# Side-chain replacements in a nanobody against an antirepressor domain protein

The target was an antirepressor protein C-terminal domain-containing protein from a termite gut metagenome, possibly just one domain of it. The binder was a 123-residue nanobody (VHH).

Target sequence: METGITLQQMDALKCAIGYRPYRVENGIHVSTRNWCGYRQEMPFWEDLVVKGYATKRLHRLFNETVYSLSESGIKYLENVLSVKIKIS

Starting design: QVQLVESGGGLVQAGGSLRLSCAASGATISIYVMTWFRQAPGKEREFVAAVNGNGDRTTYLPSVKGRFTISRDNAKNTVYLQMSSLKPEDTAVYYCGGEAIDSSRGGYFYQYWGQGTQVTVSS

Structure prediction before any mutation:
Amino acid sequence: METGITLQQMDALKCAIGYRPYRVENGIHVSTRNWCGYRQEMPFWEDLVVKGYATKRLHRLFNETVYSLSESGIKYLENVLSVKIKIS
Amino acid sequence: QVQLVESGGGLVQAGGSLRLSCAASGATISIYVMTWFRQAPGKEREFVAAVNGNGDRTTYLPSVKGRFTISRDNAKNTVYLQMSSLKPEDTAVYYCGGEAIDSSRGGYFYQYWGQGTQVTVSS
Repeated sequence: METGITLQQMDALKCAIGYRPYRVENGIHVSTRNWCGYRQEMPFWEDLVVKGYATKRLHRLFNETVYSLSESGIKYLENVLSVKIKIS
Repeated sequence: QVQLVESGGGLVQAGGSLRLSCAASGATISIYVMTWFRQAPGKEREFVAAVNGNGDRTTYLPSVKGRFTISRDNAKNTVYLQMSSLKPEDTAVYYCGGEAIDSSRGGYFYQYWGQGTQVTVSS
């Protein structure tokens, strides 16, 4: 059991960067995004923010809360997946 | 460096249709909201349409609502503007804009703009 995050949170981190195993080449995943947006604050993402794995901001045009992986969140995901992640 | 490149403009008769594309290319960045603006000669730049990151929420300038449809393909980092029932007053240079999150700076949004594509609607 990994300390500090749930399977839902792990899936959220992977989704936010568009993680696809087939995009891993030479141990590197090149991600074309780092965001996940919602109409409200999401408790599982808020917990990731408190833990330092994510950041958030309000996007006022659509009144959405947008979450992104922090540098620590990317490092955490790299360790769990045994890959390097580049945001492209 | 992010580049936004618009295409698909041209000359079209009133009542006709065009589809504009805006492709993001270049250096690494995440773009959450994509927008279209337009500017006619001698006028201020005018918001036309926007789409959120997931593509499931949109908003439109009232005068184009029902005639224009914005959409995006996140796999290609491309946004589209399908224009139909075009009118001479739609004549303008159309600009694509993107709001990107810079994770290295704590998630600040940066606004990027394309060079524009001309749409001319003749009567």

All structures and outcomes here were computed, and none was checked by experiment. Residues are numbered sequentially along each chain, not by an antibody scheme.

The starting design engaged the target with all three CDR loops. In CDR1, S30 and I31 met the target's R33–W35 loop, while Y32 lay across target W35, G37, H59, E64 and V66. Binder V33, A50, N52, R57 and T59 gathered around target F62, and binder R57 formed a salt bridge with target E64. From CDR3, E99 and F109 contacted target H59, and S103 hydrogen-bonded to target N34.

## Design 1: I101V

Binder I101, in CDR3, only grazed target N34, W35 and S68. Its replacement with valine was predicted to be beneficial, and this design became the running best. V101 made no consistent target contact, so the contacts did not explain the gain.

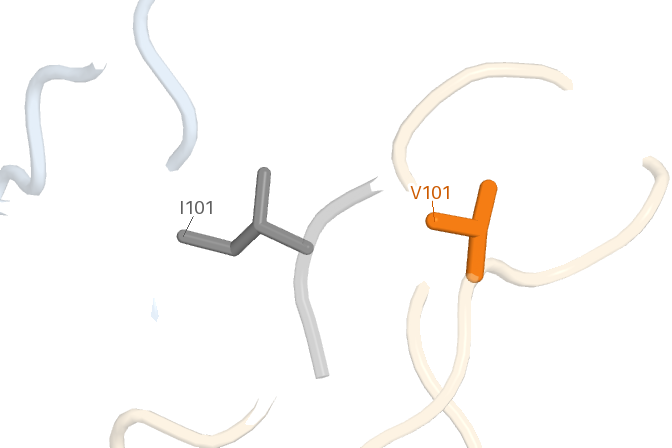
I101V, with the old binder laid onto the new pose, the old side chain gray and the new one orange; target residues, blue in these close-ups, are too distant to appear. Here and below, any dashes link polar atoms that lie close in one sampled model; only those that persist from model to model count as bonds in the text.

## Design 2: I31N

In CDR1, binder I31 lightly touched target W35. Asparagine here ranked far lower than the running best, with no reliable binding pose, and was dropped. In this setting, a hydrophobic side chain may have suited the tryptophan's surroundings better than a polar amide.

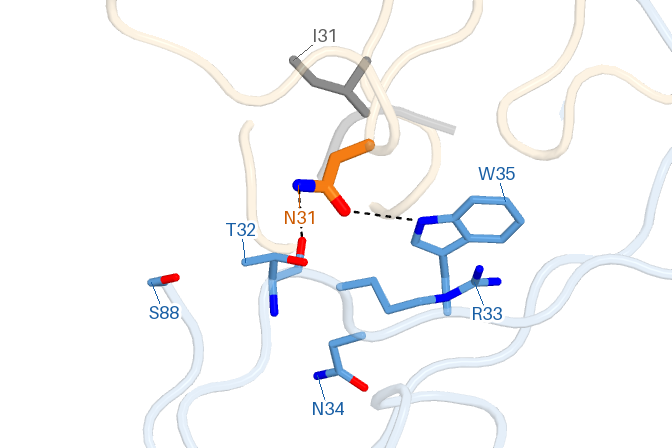
I31N beside target T32, R33, N34, W35 and S88.

## Design 3: S30D/Y32F/N52L/R57P

Binder S30 brushed target R57, and binder Y32 spanned the surface from target W35 to V66. Binder Y32 and N52 hydrogen-bonded to target E64, while binder R57 formed a salt bridge with it and bonded to the backbone of target F62.

The combination was expected to reduce affinity sharply and was discarded. It could not be placed with confidence. Stripping polar partners from the E64 carboxylate was a plausible cause, though no replacement was isolated.

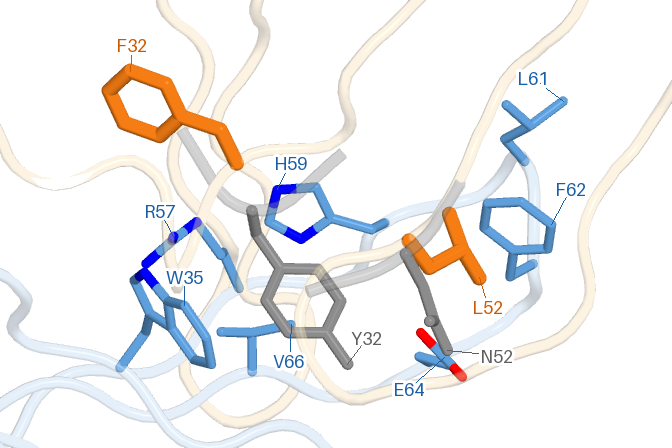
Y32F and N52L, laid onto the earlier pose, near target W35, H59, F62, E64 and V66.

## Design 4: N52D/G53F/T58V/E99D

Binder N52 hydrogen-bonded to target E64, and binder E99 to target H59. Binder G53 and T58 had marginal contact with target W35 and F62, respectively.

This design scored far below the running best, which stayed unchanged. No dependable pose emerged. D52 would put negative charge beside target E64, and F53 would add considerable bulk, but their effects could not be separated from the others.

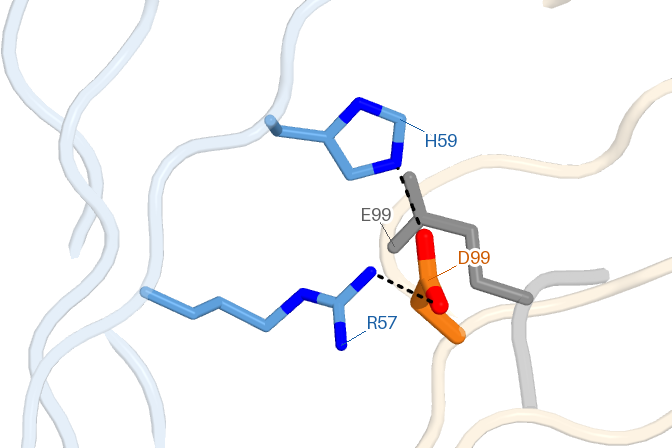
E99D with target R57 and H59.

## Design 5: E99S/D102W

Both replacements fell in CDR3, where E99 rested against target H59 and hydrogen-bonded to it, and D102 had no regular partner. The pair was predicted to be strongly deleterious and was not kept. The pose became uncertain, leaving no contacts from which to assign a cause.

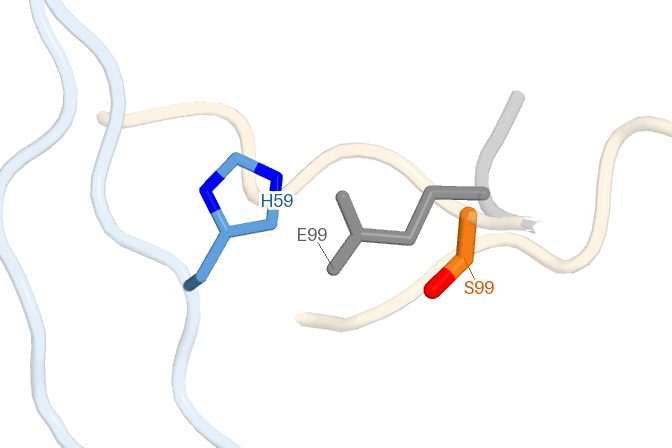
E99S, laid onto the earlier pose, beside target H59.

## Design 6: E99S/Y110K

The replacement of binder E99, the partner of target H59, was now combined with one at binder Y110, which skimmed target L61. The result ranked higher and became the running best.

S99 kept a hydrogen bond to target H59, while K110 made no lasting contact. Binder F109 settled against target H59 and V66, and framework F47 reached target L61. Binder Y32 lost its packing on H59 and binder N52 its packing on E64, while binder D56 moved clear of E64's like charge. The small serine may have let neighbors repack, although neither replacement was tested alone.

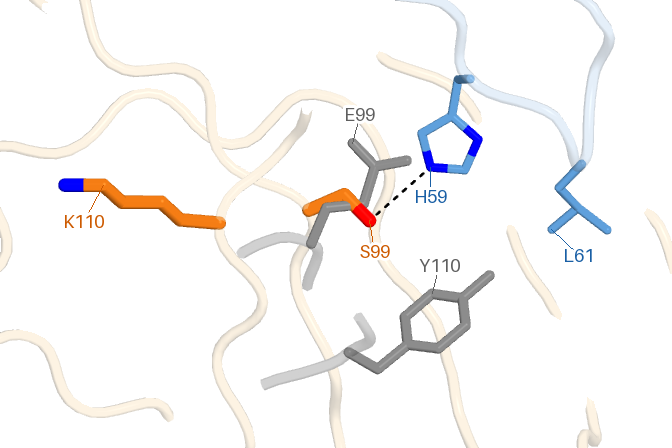
E99S and Y110K with target H59 and L61.

## Design 7: G53A/D102W

Binder G53 sat at the edge of target W35, and binder D102 just reached target R57. Replacing both was expected to hurt considerably, so the running best stood. The complex had no trustworthy arrangement. Even a methyl group can disturb a turn built on glycine, but the tryptophan could equally have been responsible.

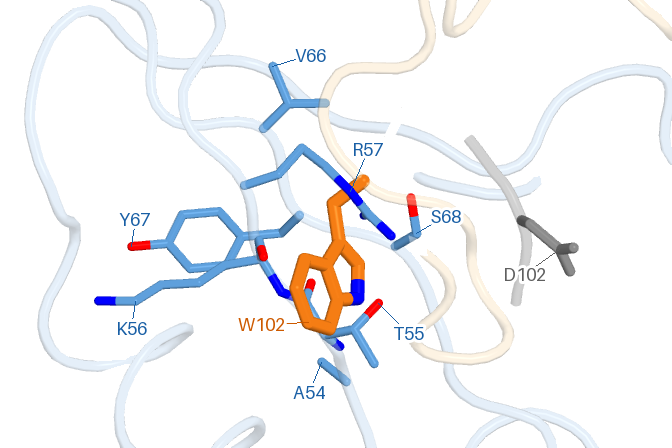
D102W, laid onto the earlier pose, near target T55, K56, R57, V66 and S68.

## Design 8: R57I/S99N/S103K/G106Y

Binder R57 lay against target R39 and F62 and paired with target E64, and binder S99 bonded to target H59. Binder S103 and G106 made only faint contacts, around target S70 and K56, respectively.

The design ranked far lower and was set aside, with its pose unresolved. Isoleucine could supply neither the arginine's salt bridge nor its side-chain hydrogen bonds, a possible cause alongside the added bulk in CDR3.

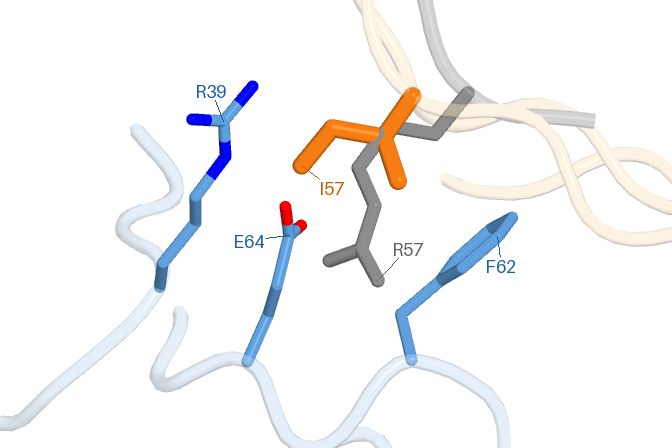
R57I facing target R39, F62 and E64.

## Design 9: R105T/F109H

Binder R105 made a backbone hydrogen bond to target R57, and binder F109 covered target R57, H59 and V66. The pair scored below the running best and was not carried forward.

T105 had no stable contact. H109 packed against target R57 and hydrogen-bonded to it, but left H59 and V66. Binder F47 also lost target L61, and binder D56 again approached target E64. The new polar bond apparently did not repay these combined costs.

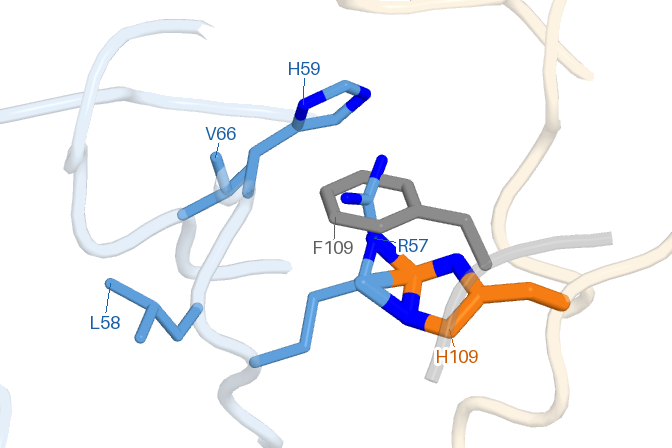
H109 from the F109H replacement near target R57, L58, H59 and V66.

## Design 10: I31L/G53N

Binder I31 formed a backbone hydrogen bond to target W35, which binder G53 also grazed. A large loss of affinity was predicted, and neither replacement was retained. No convincing pose was found. Leucine preserved hydrophobicity, so altered shape at position 31 or the loss of glycine's flexibility may have mattered.

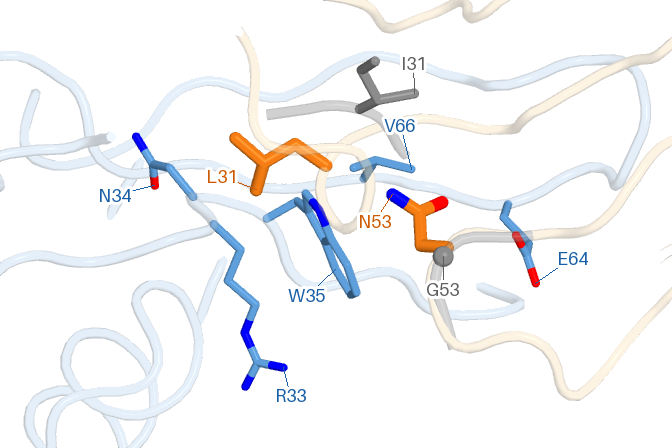
I31L and G53N, laid onto the earlier pose, with target R33, N34, W35, E64 and V66.

## Design 11: G53Y/S99K

Binder G53 bordered target W35, and binder S99 hydrogen-bonded to target H59. With both enlarged, the design scored far below the running best and was rejected. Its placement was unreliable. Every design that replaced G53 had fared badly, suggesting a need for glycine, although each carried other changes too.

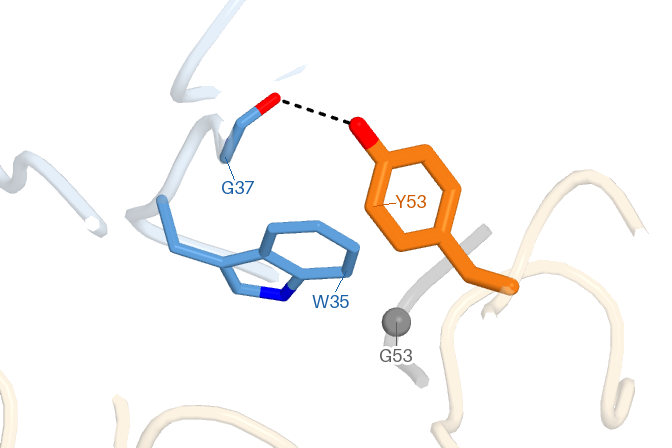
G53Y next to target W35 and G37.

## Design 12: S30E/I31N/D102W/Y108E

Binder S30 hydrogen-bonded to the backbone of target N34, and the backbone of binder I31 bonded to target W35. Binder D102 and Y108 each brushed target R57. Together, these replacements were expected to enhance affinity, and the design became the running best.

The pose shifted. E30 formed a salt bridge with target R33, and N31 hydrogen-bonded to target W35 and the T32 backbone. W102 nestled against target T32, R33, N34, W35 and I87, while E108 had no steady partner. Binder N54 gained contact with target W35 and the G37 backbone, and binder N52 packed on target E64 again. Binder Y32 gave up W35, G37 and its bond to E64.

I31N and D102W had both appeared in much lower-ranked designs. Their value probably depended on the shifted pose, in which they gripped the same target loop together.

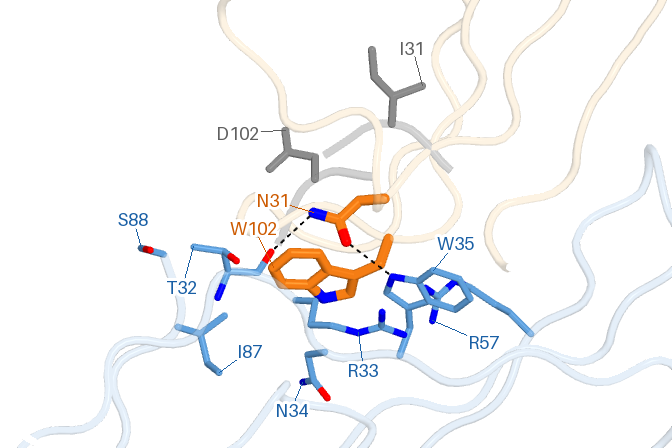
D102W and I31N, with the old binder laid onto the new pose, near target T32, R33, N34, W35 and I87.

## Design 13: E30D

Binder E30 was salt-bridged to target R33. Shortening it to aspartate was predicted to be deleterious, so glutamate stayed. D30 lost the bridge and only skimmed target W35. Since the charge was unchanged, the shorter reach was the likely problem.

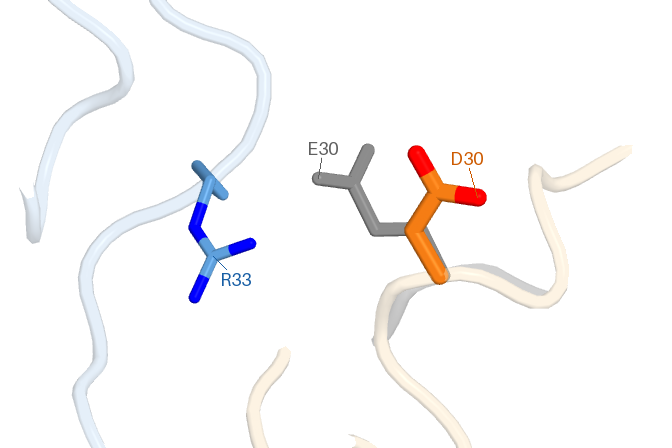
E30D with target R33.

## Design 14: N54P/T58P

In CDR2, binder N54 leaned on target W35 and hydrogen-bonded to the G37 backbone, while binder T58 had slight contact with target F62. The double replacement ranked far lower and was abandoned. It yielded no credible pose. Proline cannot donate a hydrogen bond and restricts the backbone, so either change could have distorted the loop.

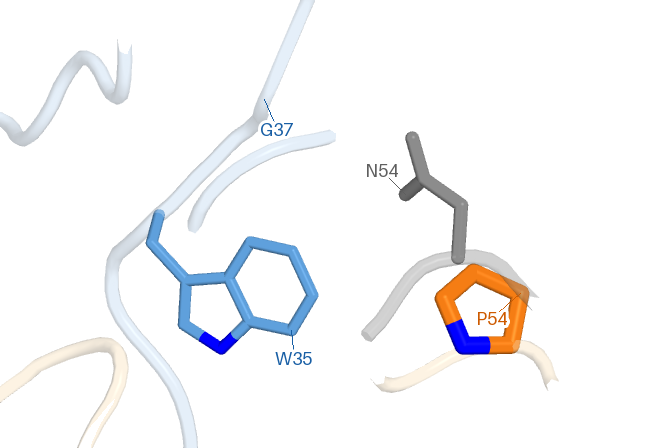
N54P beside target W35 and G37.

## Design 15: N31H

Binder N31 hydrogen-bonded to target W35 and the backbone of target T32. Histidine was expected to hurt greatly and was not adopted. The pose was no longer well defined. Although histidine can also form hydrogen bonds, its larger ring probably could not match the amide's geometry.

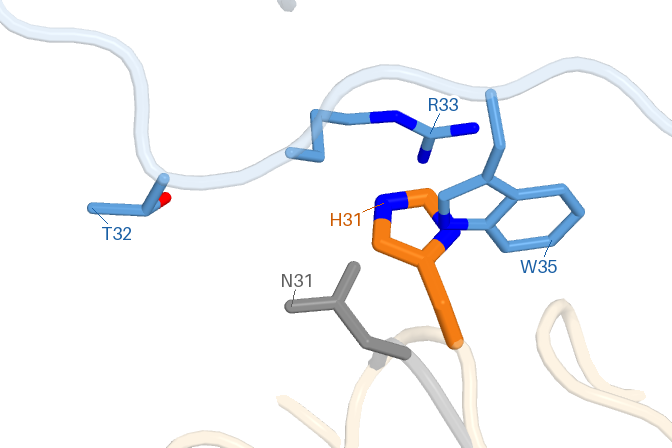
N31H, laid onto the earlier pose, among target T32, R33 and W35.

## Design 16: W102Y

Binder W102 lay along target T32 to W35 and against target I87. Tyrosine scored far below the running best, and tryptophan remained.

Y102 instead contacted target W35, E64 and V66, hydrogen-bonding to E64. Binder V101 gained target H59, but binder V33, A50 and N52 lost their packing on target H59, F62 and E64, respectively. The smaller, hydroxyl-bearing ring seemed to favor a different site, at the expense of the surrounding interface.

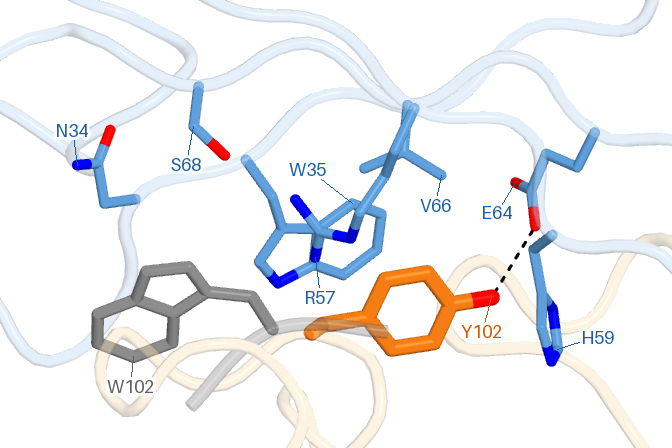
W102Y near target N34, W35, H59, E64 and V66.

## The best design and what the target favors

Design 12 was the overall best, carrying S30E/I31N/E99S/I101V/D102W/Y108E/Y110K. It ranked far higher than the start and had a confidently predicted interface.

Final sequence: QVQLVESGGGLVQAGGSLRLSCAASGATIENYVMTWFRQAPGKEREFVAAVNGNGDRTTYLPSVKGRFTISRDNAKNTVYLQMSSLKPEDTAVYYCGGSAVWSSRGGEFKQYWGQGTQVTVSS

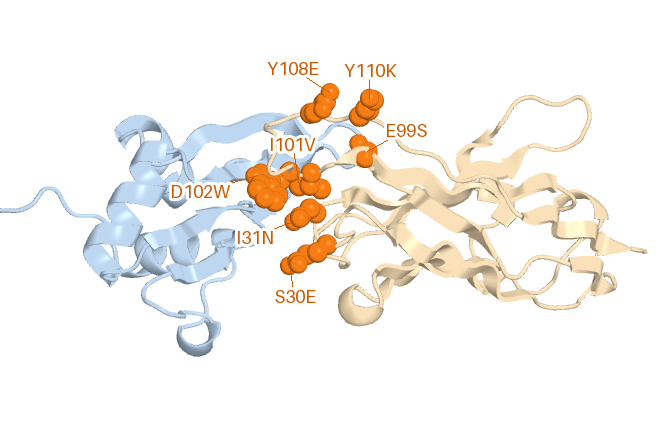
The final complex, with the target pale blue, the binder pale orange and side chains that differ from the start as orange spheres.

The predictions favored a combined grip on the target's T32–W35 loop. This called for a binder glutamate at position 30, long enough to reach target R33, a compact amide at 31 for hydrogen bonding, and a broad tryptophan at 102 covering the loop and target I87. Single replacements supported each choice, but only in the shifted pose.

Around target F62 and E64, the favored design kept small nonpolar V33 and A50 against the aromatic ring, with N52 and R57 as polar partners for the carboxylate. Binder N54 held target W35 and G37, a small serine at 99 bonded to target H59, and binder V101 and F109 packed on target W35/V66 and R57, respectively.

The predictions argued most directly against aspartate at 30, histidine at 31 and tyrosine at 102. With less certainty, because the replacements came in groups, they also disfavored replacing G53, putting proline in CDR2, removing the binder's partners for target E64, and placing asparagine or lysine at 99 or histidine at 109.